Designing a minibinder against the RRM domain of yeast Rrt5

A phenylalanine sits just past a pair of arginines on a long loop, at the edge of a site that spreads across neighbouring strands. The site belongs to our target, the RNA recognition motif (RRM) domain of Regulator of rDNA transcription protein 5 from Saccharomyces cerevisiae.

Target sequence: TTVYISNLPFTASERDLHAFLNNYGASSVLIPTQTVRRFSKRHNSNPRKPLGIAFAQFANNTLALKAIQDLNGTVFQNQKLFLKLHVP

Starting binder, a 75-residue minibinder: SPAEAERYRDIIRALYRFHYIVINGGEVPEDFEPPIDDSMLSEEGARRQYDRLAAQLDPHSAQTFRRFFEDLLND

In silico complex, binder last:
């Protein structure tokens, strides 16, 4: 079961987010990023830009719904997170 | 300029990729090529594409999408 998270701070790490969700039984988290080309020569590579969203895996709907119930709209690293079931 | 145009192409591609990931929740196909043409390769063009895609997102995703787009423009 996948929970979709929005309004994630751009500075958040997968480690920190997983720790935040660990008490609810998240088995893994993914923070999507993408590389965007720069014209600046300050960097050896193009920077990876986080999207500000995440996907968290839970073993079943019950665990996922509890996490959503308790954490949706709560503050993580000074930003209010929004959680919902991911429906493709 | 050609360099600016290519920057806006990258930005617009990033906007379409964001939209795809939010809607589908999976990896973007390796051959993902959104329909970007030369008339879009400006700040105005990128904002037009942003507006179209943002309208298709739920409010919280749209809020996140706005922050992402603004970050790309300032980069």
């Amino acid at each position: 079961t996948t929970v979709y998270i929005s309004n994630l701070p751009f500075t958040a790490s997968e480690r920190d987010l997983h720790a935040f969700l660990n008490n609810y039984g998240a088995s893994s988290v993914l923070i999507p990023t993408q590389t965007v080309r720069r014209f600046s020569k300050r960097h050896n590579s193009n920077p990876r830009k986080p999207l500000g969203i995440a996907f968290a895996q839970f073993a079943n709907n019950t665990l996922a719904l509890k996490a959503i119930q308790d954490l949706n709209g709560t503050v993580f690293q000074n930003q209010k997170l929004f959680l919902k079931l991911h429906v493709p | 300029s050609p360099a600016e145009a290519e920057r806006y192409r990258d930005i617009i591609r990033a906007l379409y990729r964001f939209h795809y990931i939010v809607i589908n929740g999976g990896e973007v196909p390796e051959d993902f090529e959104p329909p970007i043409d030369d008339s879009m390769l400006s700040e105005e063009g990128a904002r037009r594409q942003y507006d179209r895609l943002a309208a298709q997102l739920d409010p919280h995703s749209a809020q996140t999408f706005r922050r992402f787009f603004e970050d790309l423009l300032n980069d």

All structures and binding effects here come from computation, and none is measured. Each step mutates the best binder so far, which we call the reference and which is at first the starting design.

Step 1. Q: Binder A14, in helix 1, hydrogen-bonds through its backbone to target Q34. Which way does A14N shift predicted affinity? A: Sharply downward, so the reference stays. The asparagine adds a side-chain hydrogen bond and packing with target Q34, but the binder's D10 loses its salt bridge to target R37, and its R67 loses a hydrogen bond to the backbone of target L8. The local gain may come at the expense of the fit elsewhere.

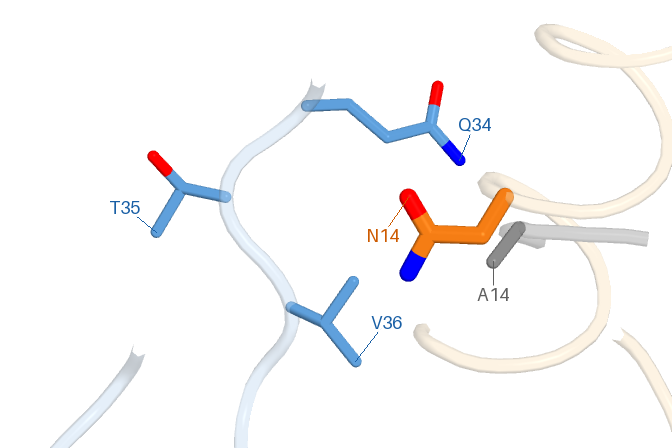
A14N beside target Q34, T35 and V36, with the old side chain gray, the new one orange and the target's residues blue. Throughout, dashed lines are the polar contacts of just the one model drawn; some don't hold up in repeat predictions, and the text doesn't count them.

Step 2. Q: Binder F18, in helix 1, packs against target L51. If we can afford only variants predicted to improve binding, does F18W qualify? A: It doesn't; predicted binding is flat, and we keep the reference. The tryptophan still lies against target L51 and adds a hydrogen bond to its backbone. Apparently either aromatic ring serves here.

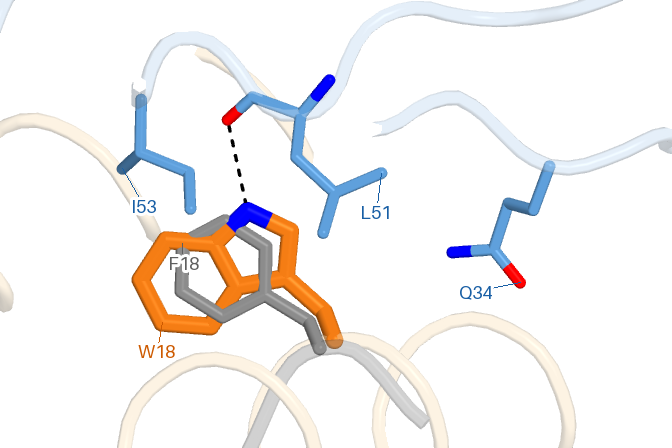
F18W with target Q34, L51 and I53.

Step 3. Q: In binder helix 1, E6 forms a salt bridge with target R37, and I21 rests on target P32, L51 and F55. Does E6R with I21Q outperform the reference in predicted binding? A: It underperforms by a wide margin and is dropped. Binder R6 now lies against target R37, positive charge beside positive charge. Binder Q21 hydrogen-bonds to target Q34 and keeps L51, but leaves P32 and F55. Charge repulsion and lost hydrophobic packing are both plausible causes.

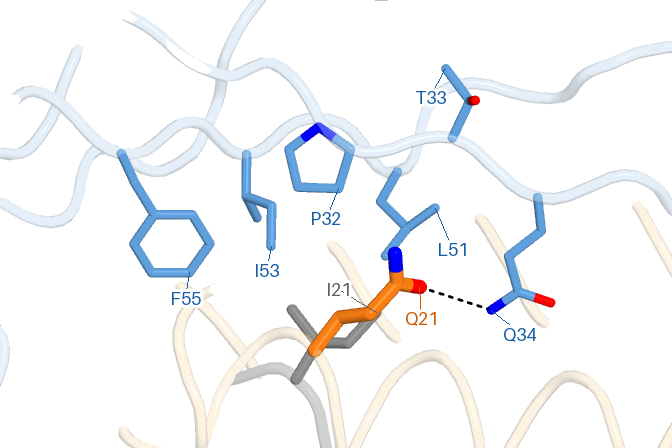
I21Q among target P32, Q34, L51, I53 and F55.

Step 4. Q: Binder T64, in helix 3, hydrogen-bonds to the backbone of target N7 and packs on G52 and I53. Is the T64D variant a poorer binder in the model? A: No, it is predicted to be a better one, and it becomes the reference. The aspartate keeps the N7 and I53 contacts and adds hydrogen bonds to target Y4 and S6. A carboxylate is a good acceptor for hydroxyl groups, which probably explains the gain.

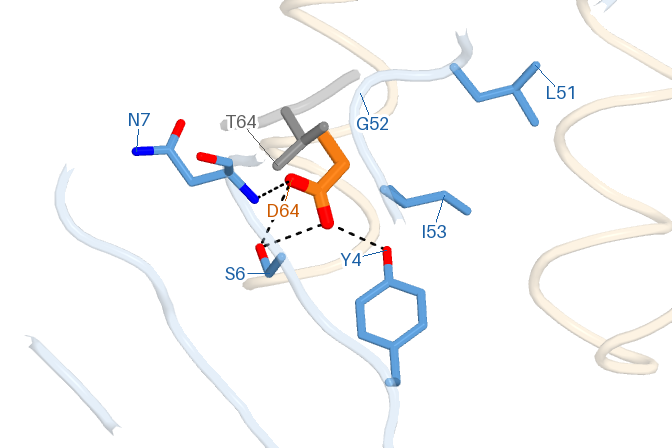
T64D with target Y4, S6, N7, G52 and I53.

Step 5. Q: Binder A14 has its backbone bond to target Q34, and binder V22 packs on target Y4. Binder R67, in helix 3, hydrogen-bonds to target N7 and the L8 and G52 backbones, and lies against N7 and F10. Do A14L, V22M and R67Q improve predicted binding? A: No, they make it far worse, and none is kept. Binder L14 packs on target Q34, and binder M22 trades Y4 for a backbone bond to target H86. Binder Q67 makes no lasting contact. Losing the arginine's network is a likely cause, though the mutations are not separated.

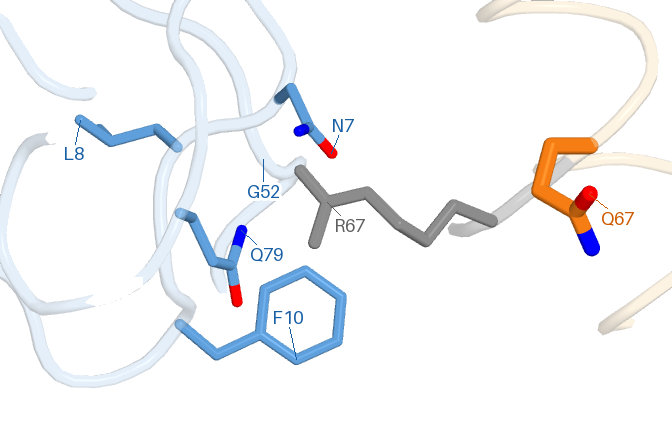
R67Q near target N7, L8, F10 and G52.

Step 6. Q: Binder N74, at the end of helix 3, has no stable contact with the target. Does the N74E variant hold on more tightly? A: Seemingly not; its predicted grip stays similar, and the reference stands. The glutamate finds no steady partner either, so the added charge probably has little to act on.

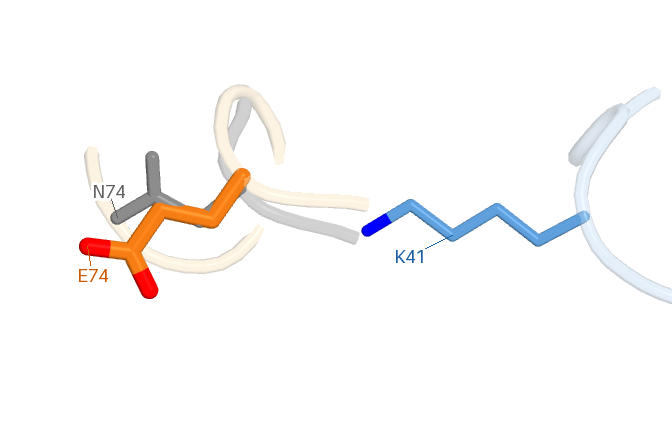
N74E near target K41.

Step 7. Q: Binder A3 has no steady partner, D10 packs on and forms a salt bridge with target R37, and binder F68, in helix 3, touches target Q34, P50 and L51. In which direction do A3S, D10E and F68W move predicted affinity? A: Upward, and all three enter the reference. Binder S3 grazes target F39, binder E10 brushes target V36, R37 and F39, and binder W68 packs on target L51. Binder I23 also gains a backbone bond to target H86. These sparse contacts don't explain the gain, and no single mutation can take the credit.

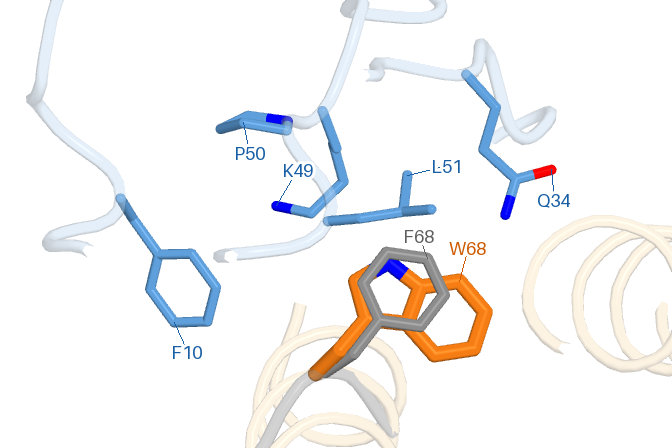
F68W with target F10, Q34, K49, P50 and L51.

Step 8. Q: Binder A14, through its backbone, and R17, a turn along helix 1, both hydrogen-bond to target Q34. Does A14L with R17I make the cut as a predicted improvement? A: It does; computed binding goes up, and this is the new reference. Both new side chains pack on target Q34, with the leucine also reaching V36, while binder E10 gains a hydrogen bond to the backbone of target R37. Nonpolar cover may suit this stretch better than hydrogen bonds do. A14L also appears in step 5, so its value may depend on its companions.

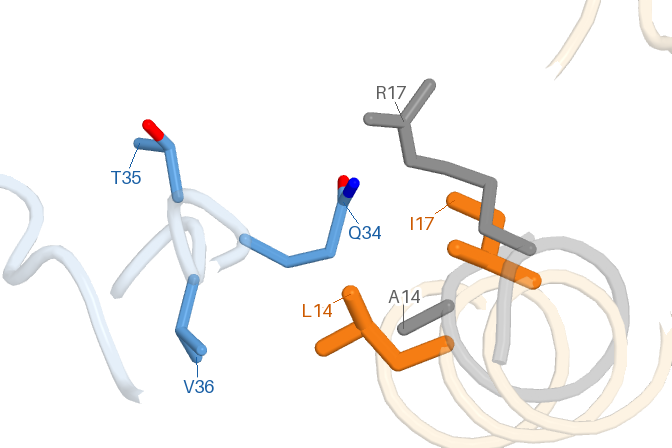
A14L and R17I beside target Q34, T35 and V36.

Step 9. Q: Binder F18 now packs on target L51 and I53, while binder R67 engages target N7, L8 and F10. Would it be fair to say that F18N with R67D beats the reference in predicted binding? A: No, it falls far short and is set aside. The binder shifts on the target: its N18 keeps only L51, its D67 has no steady partner, and its E10 comes away from target R37. Removing an aromatic ring and a long cationic side chain probably loosens both contact helices.

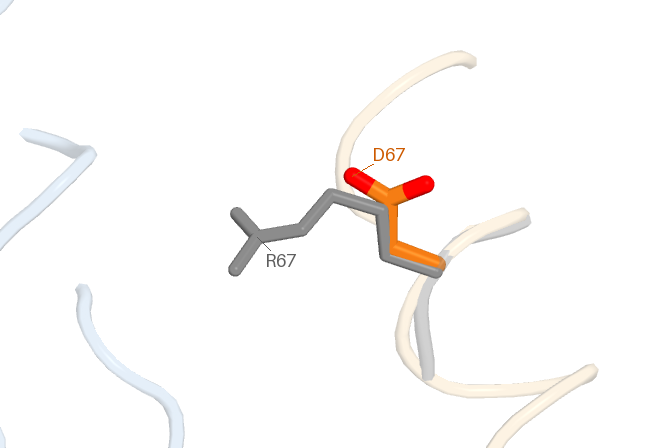
R67D, with the old binder laid onto the new pose and no target residue close enough to be drawn.

Step 10. Q: Binder R13, in helix 1, sits near the like charge of target R37. Is R13V predicted to be a poorer binder? A: Yes, a poorer one, so R13 stays. The valine makes no stable target contact. Binder E10 loses its salt bridge to target R37, and binder W68 loses its packing on target Q34 and P50. The arginine may help position E10, or favor the helix more than a branched valine does, but both are guesses.

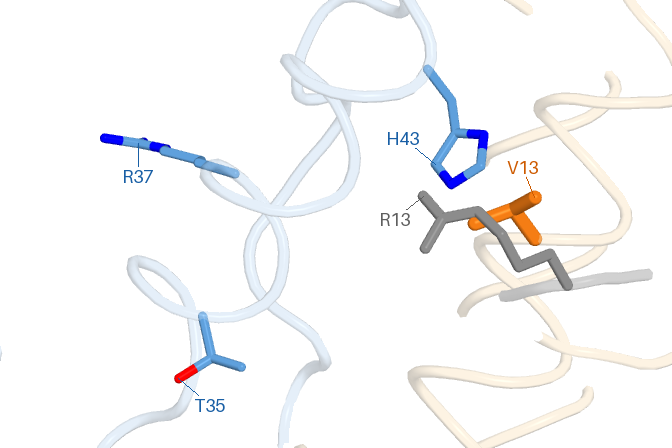
R13V near target T35, R37 and H43.

Step 11. Q: Binder E10 holds target R37 by a salt bridge and a hydrogen bond to its backbone, and packs on R37 and F39. Binder I23, late in helix 1, makes a backbone bond to target H86. Do E10K and I23P make a better binder? A: No, the prediction is a much worse one, and the reference is unchanged. Binder P23 keeps the H86 bond, but binder K10 only skims target R37. Reversing the charge beside an arginine is a likely cost, and proline may also strain the helix.

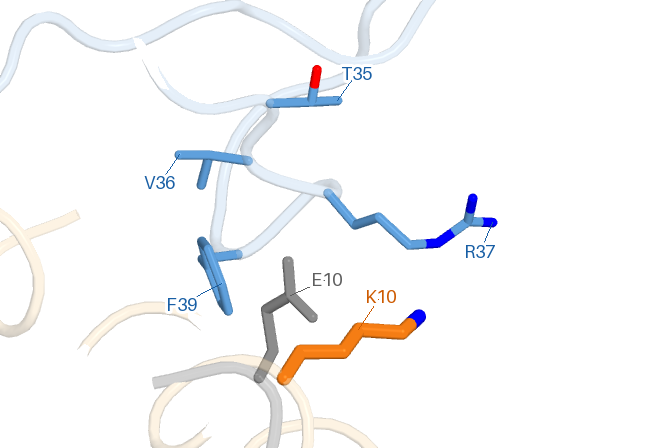
E10K with target V36, R37 and F39.

Step 12. Q: Binder E10 grips target R37 and F39, and binder D64 hydrogen-bonds to target Y4, S6 and the N7 backbone. Does E10D with D64N cling more tightly? A: Seemingly not; its modelled grip loosens greatly, and we discard it. Binder D10 keeps the salt bridge and the F39 contact but loses the bond to the backbone of target R37. Binder N64 abandons target Y4, S6 and N7 for G52 and the L51 backbone. Both mutations look conservative, yet reach at one position and charge at the other may matter.

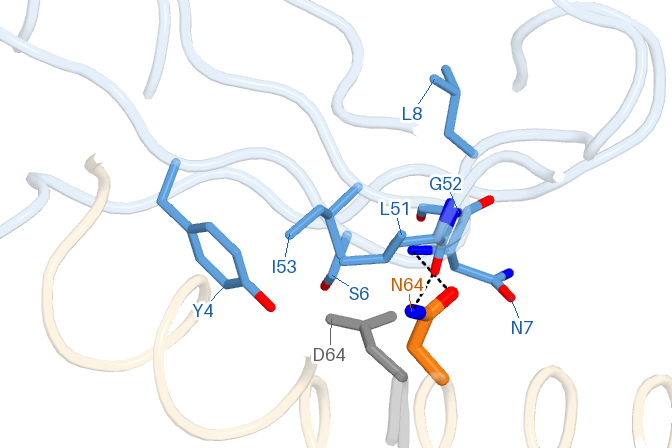
D64N with target Y4, S6, N7, L51 and G52.

Step 13. Q: Binder I21 packs on target P32, L51 and F55, and binder S61, in helix 3, lightly touches target Y4 and K84. Where do I21M and S61M send predicted affinity? A: In neither direction; it is about unchanged, so the reference holds. Binder M21 retains only target P32, while binder M61 settles against target Y4 and K84. A loss and a gain may cancel, or neither may matter much.

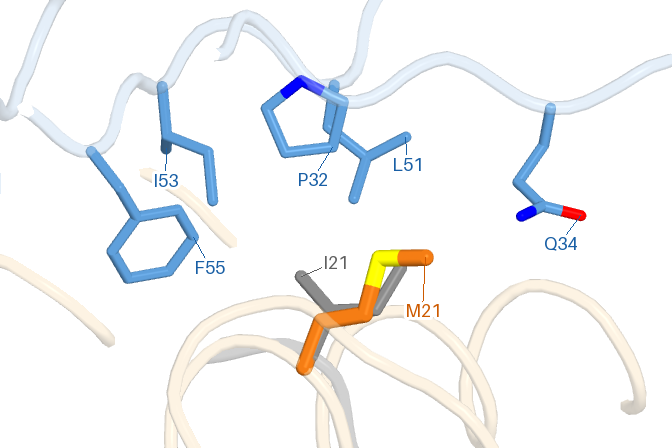
I21M among target P32, L51, I53 and F55.

Step 14. Q: Binder D64 bonds to target Y4, S6 and N7, and binder R67 meets target N7, L8 and F10. Does D64P with R67H earn a place by improving predicted binding? A: It doesn't; computed binding goes down. Binder P64 only packs on target I53, and binder H67 has no lasting partner. The loss of both residues' hydrogen bonds probably contributes, and proline fits poorly within a helix.

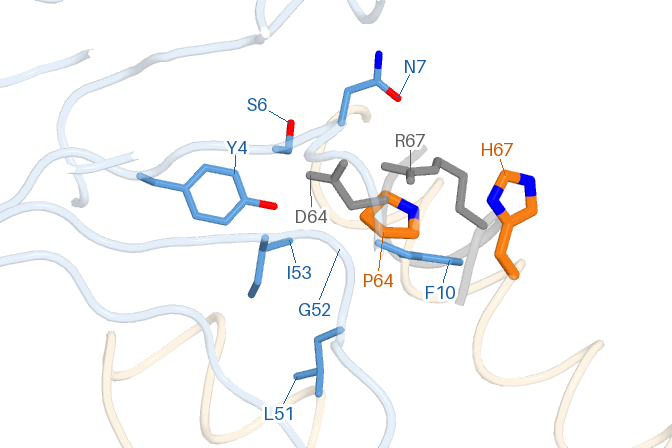
D64P and R67H with target Y4, S6, N7, F10 and I53.

Step 15. Q: Binder D64 hydrogen-bonds to target Y4, S6 and the N7 backbone, and packs on S6 and I53. Does D64T, which restores the starting residue, outperform the reference? A: It is predicted to underperform, so D64 stays. The threonine keeps the bond to target N7 and packs on G52 and I53, but loses the bonds to Y4 and S6. This mirrors step 4 and supports the inference that those hydroxyls favor a carboxylate.

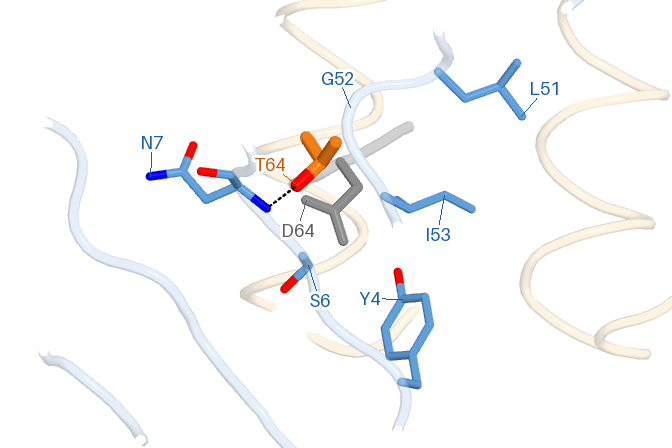
D64T with target Y4, S6, N7, G52 and I53.

Step 16. Q: Binder R7 grazes target F39, binder I17 packs on target Q34, and binder D58, in a loop, forms a salt bridge with target K84. Is the variant with R7Q, I17P and D58A a poorer binder? A: Yes, the model rates it poorer, and it is not kept. Binder Q7 has no steady contact, while P17 and A58 hardly reach target Q34 and K84. Lost packing, a lost salt bridge and a proline within helix 1 could each contribute.

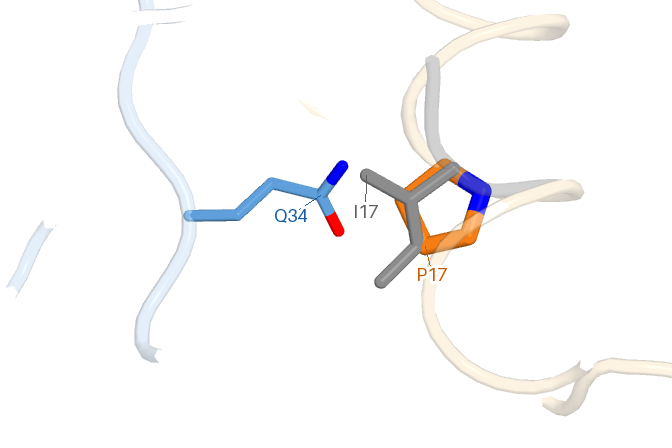
I17P beside target Q34.

The best design overall is the reference from step 8, carrying A3S, D10E, A14L, R17I, T64D and F68W. It is predicted to bind far better than the start, and its modelled interface is confident.

Final binder: SPSEAERYREIIRLLYIFHYIVINGGEVPEDFEPPIDDSMLSEEGARRQYDRLAAQLDPHSAQDFRRWFEDLLND

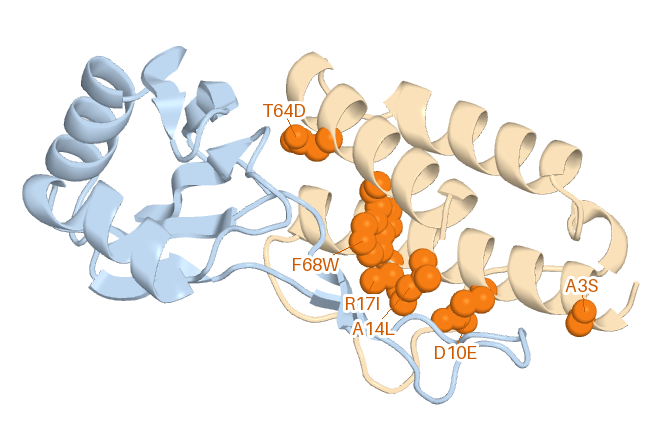
The whole final complex, with the target pale blue, the binder pale orange and the side chains that differ from the start as orange spheres.

So what does this target want? The predictions most clearly favor aspartate at binder position 64, accepting hydrogen bonds from target Y4 and S6. They also favor arginine at binder 67, against target N7, L8 and F10, and glutamate at binder 10, against target R37, although those positions change only alongside others.

Between these polar contacts, the favored binder side chains are hydrophobic: leucine at 14 and isoleucine at 17 over target Q34, aromatic rings at 18 and 68 on target L51, and isoleucine or perhaps methionine at 21 by target P32. At the edges, binder D58, D71 and D75 pair with target K84, K49 and R38.

The predictions argue against asparagine at binder 14, valine in place of binder R13, and threonine at binder 64. Less certainly, since these come in combinations, they disfavor new positive charges at binder 6 or 10, polar residues at 18 or 21, any tested replacement of R67, and prolines in the contact helices.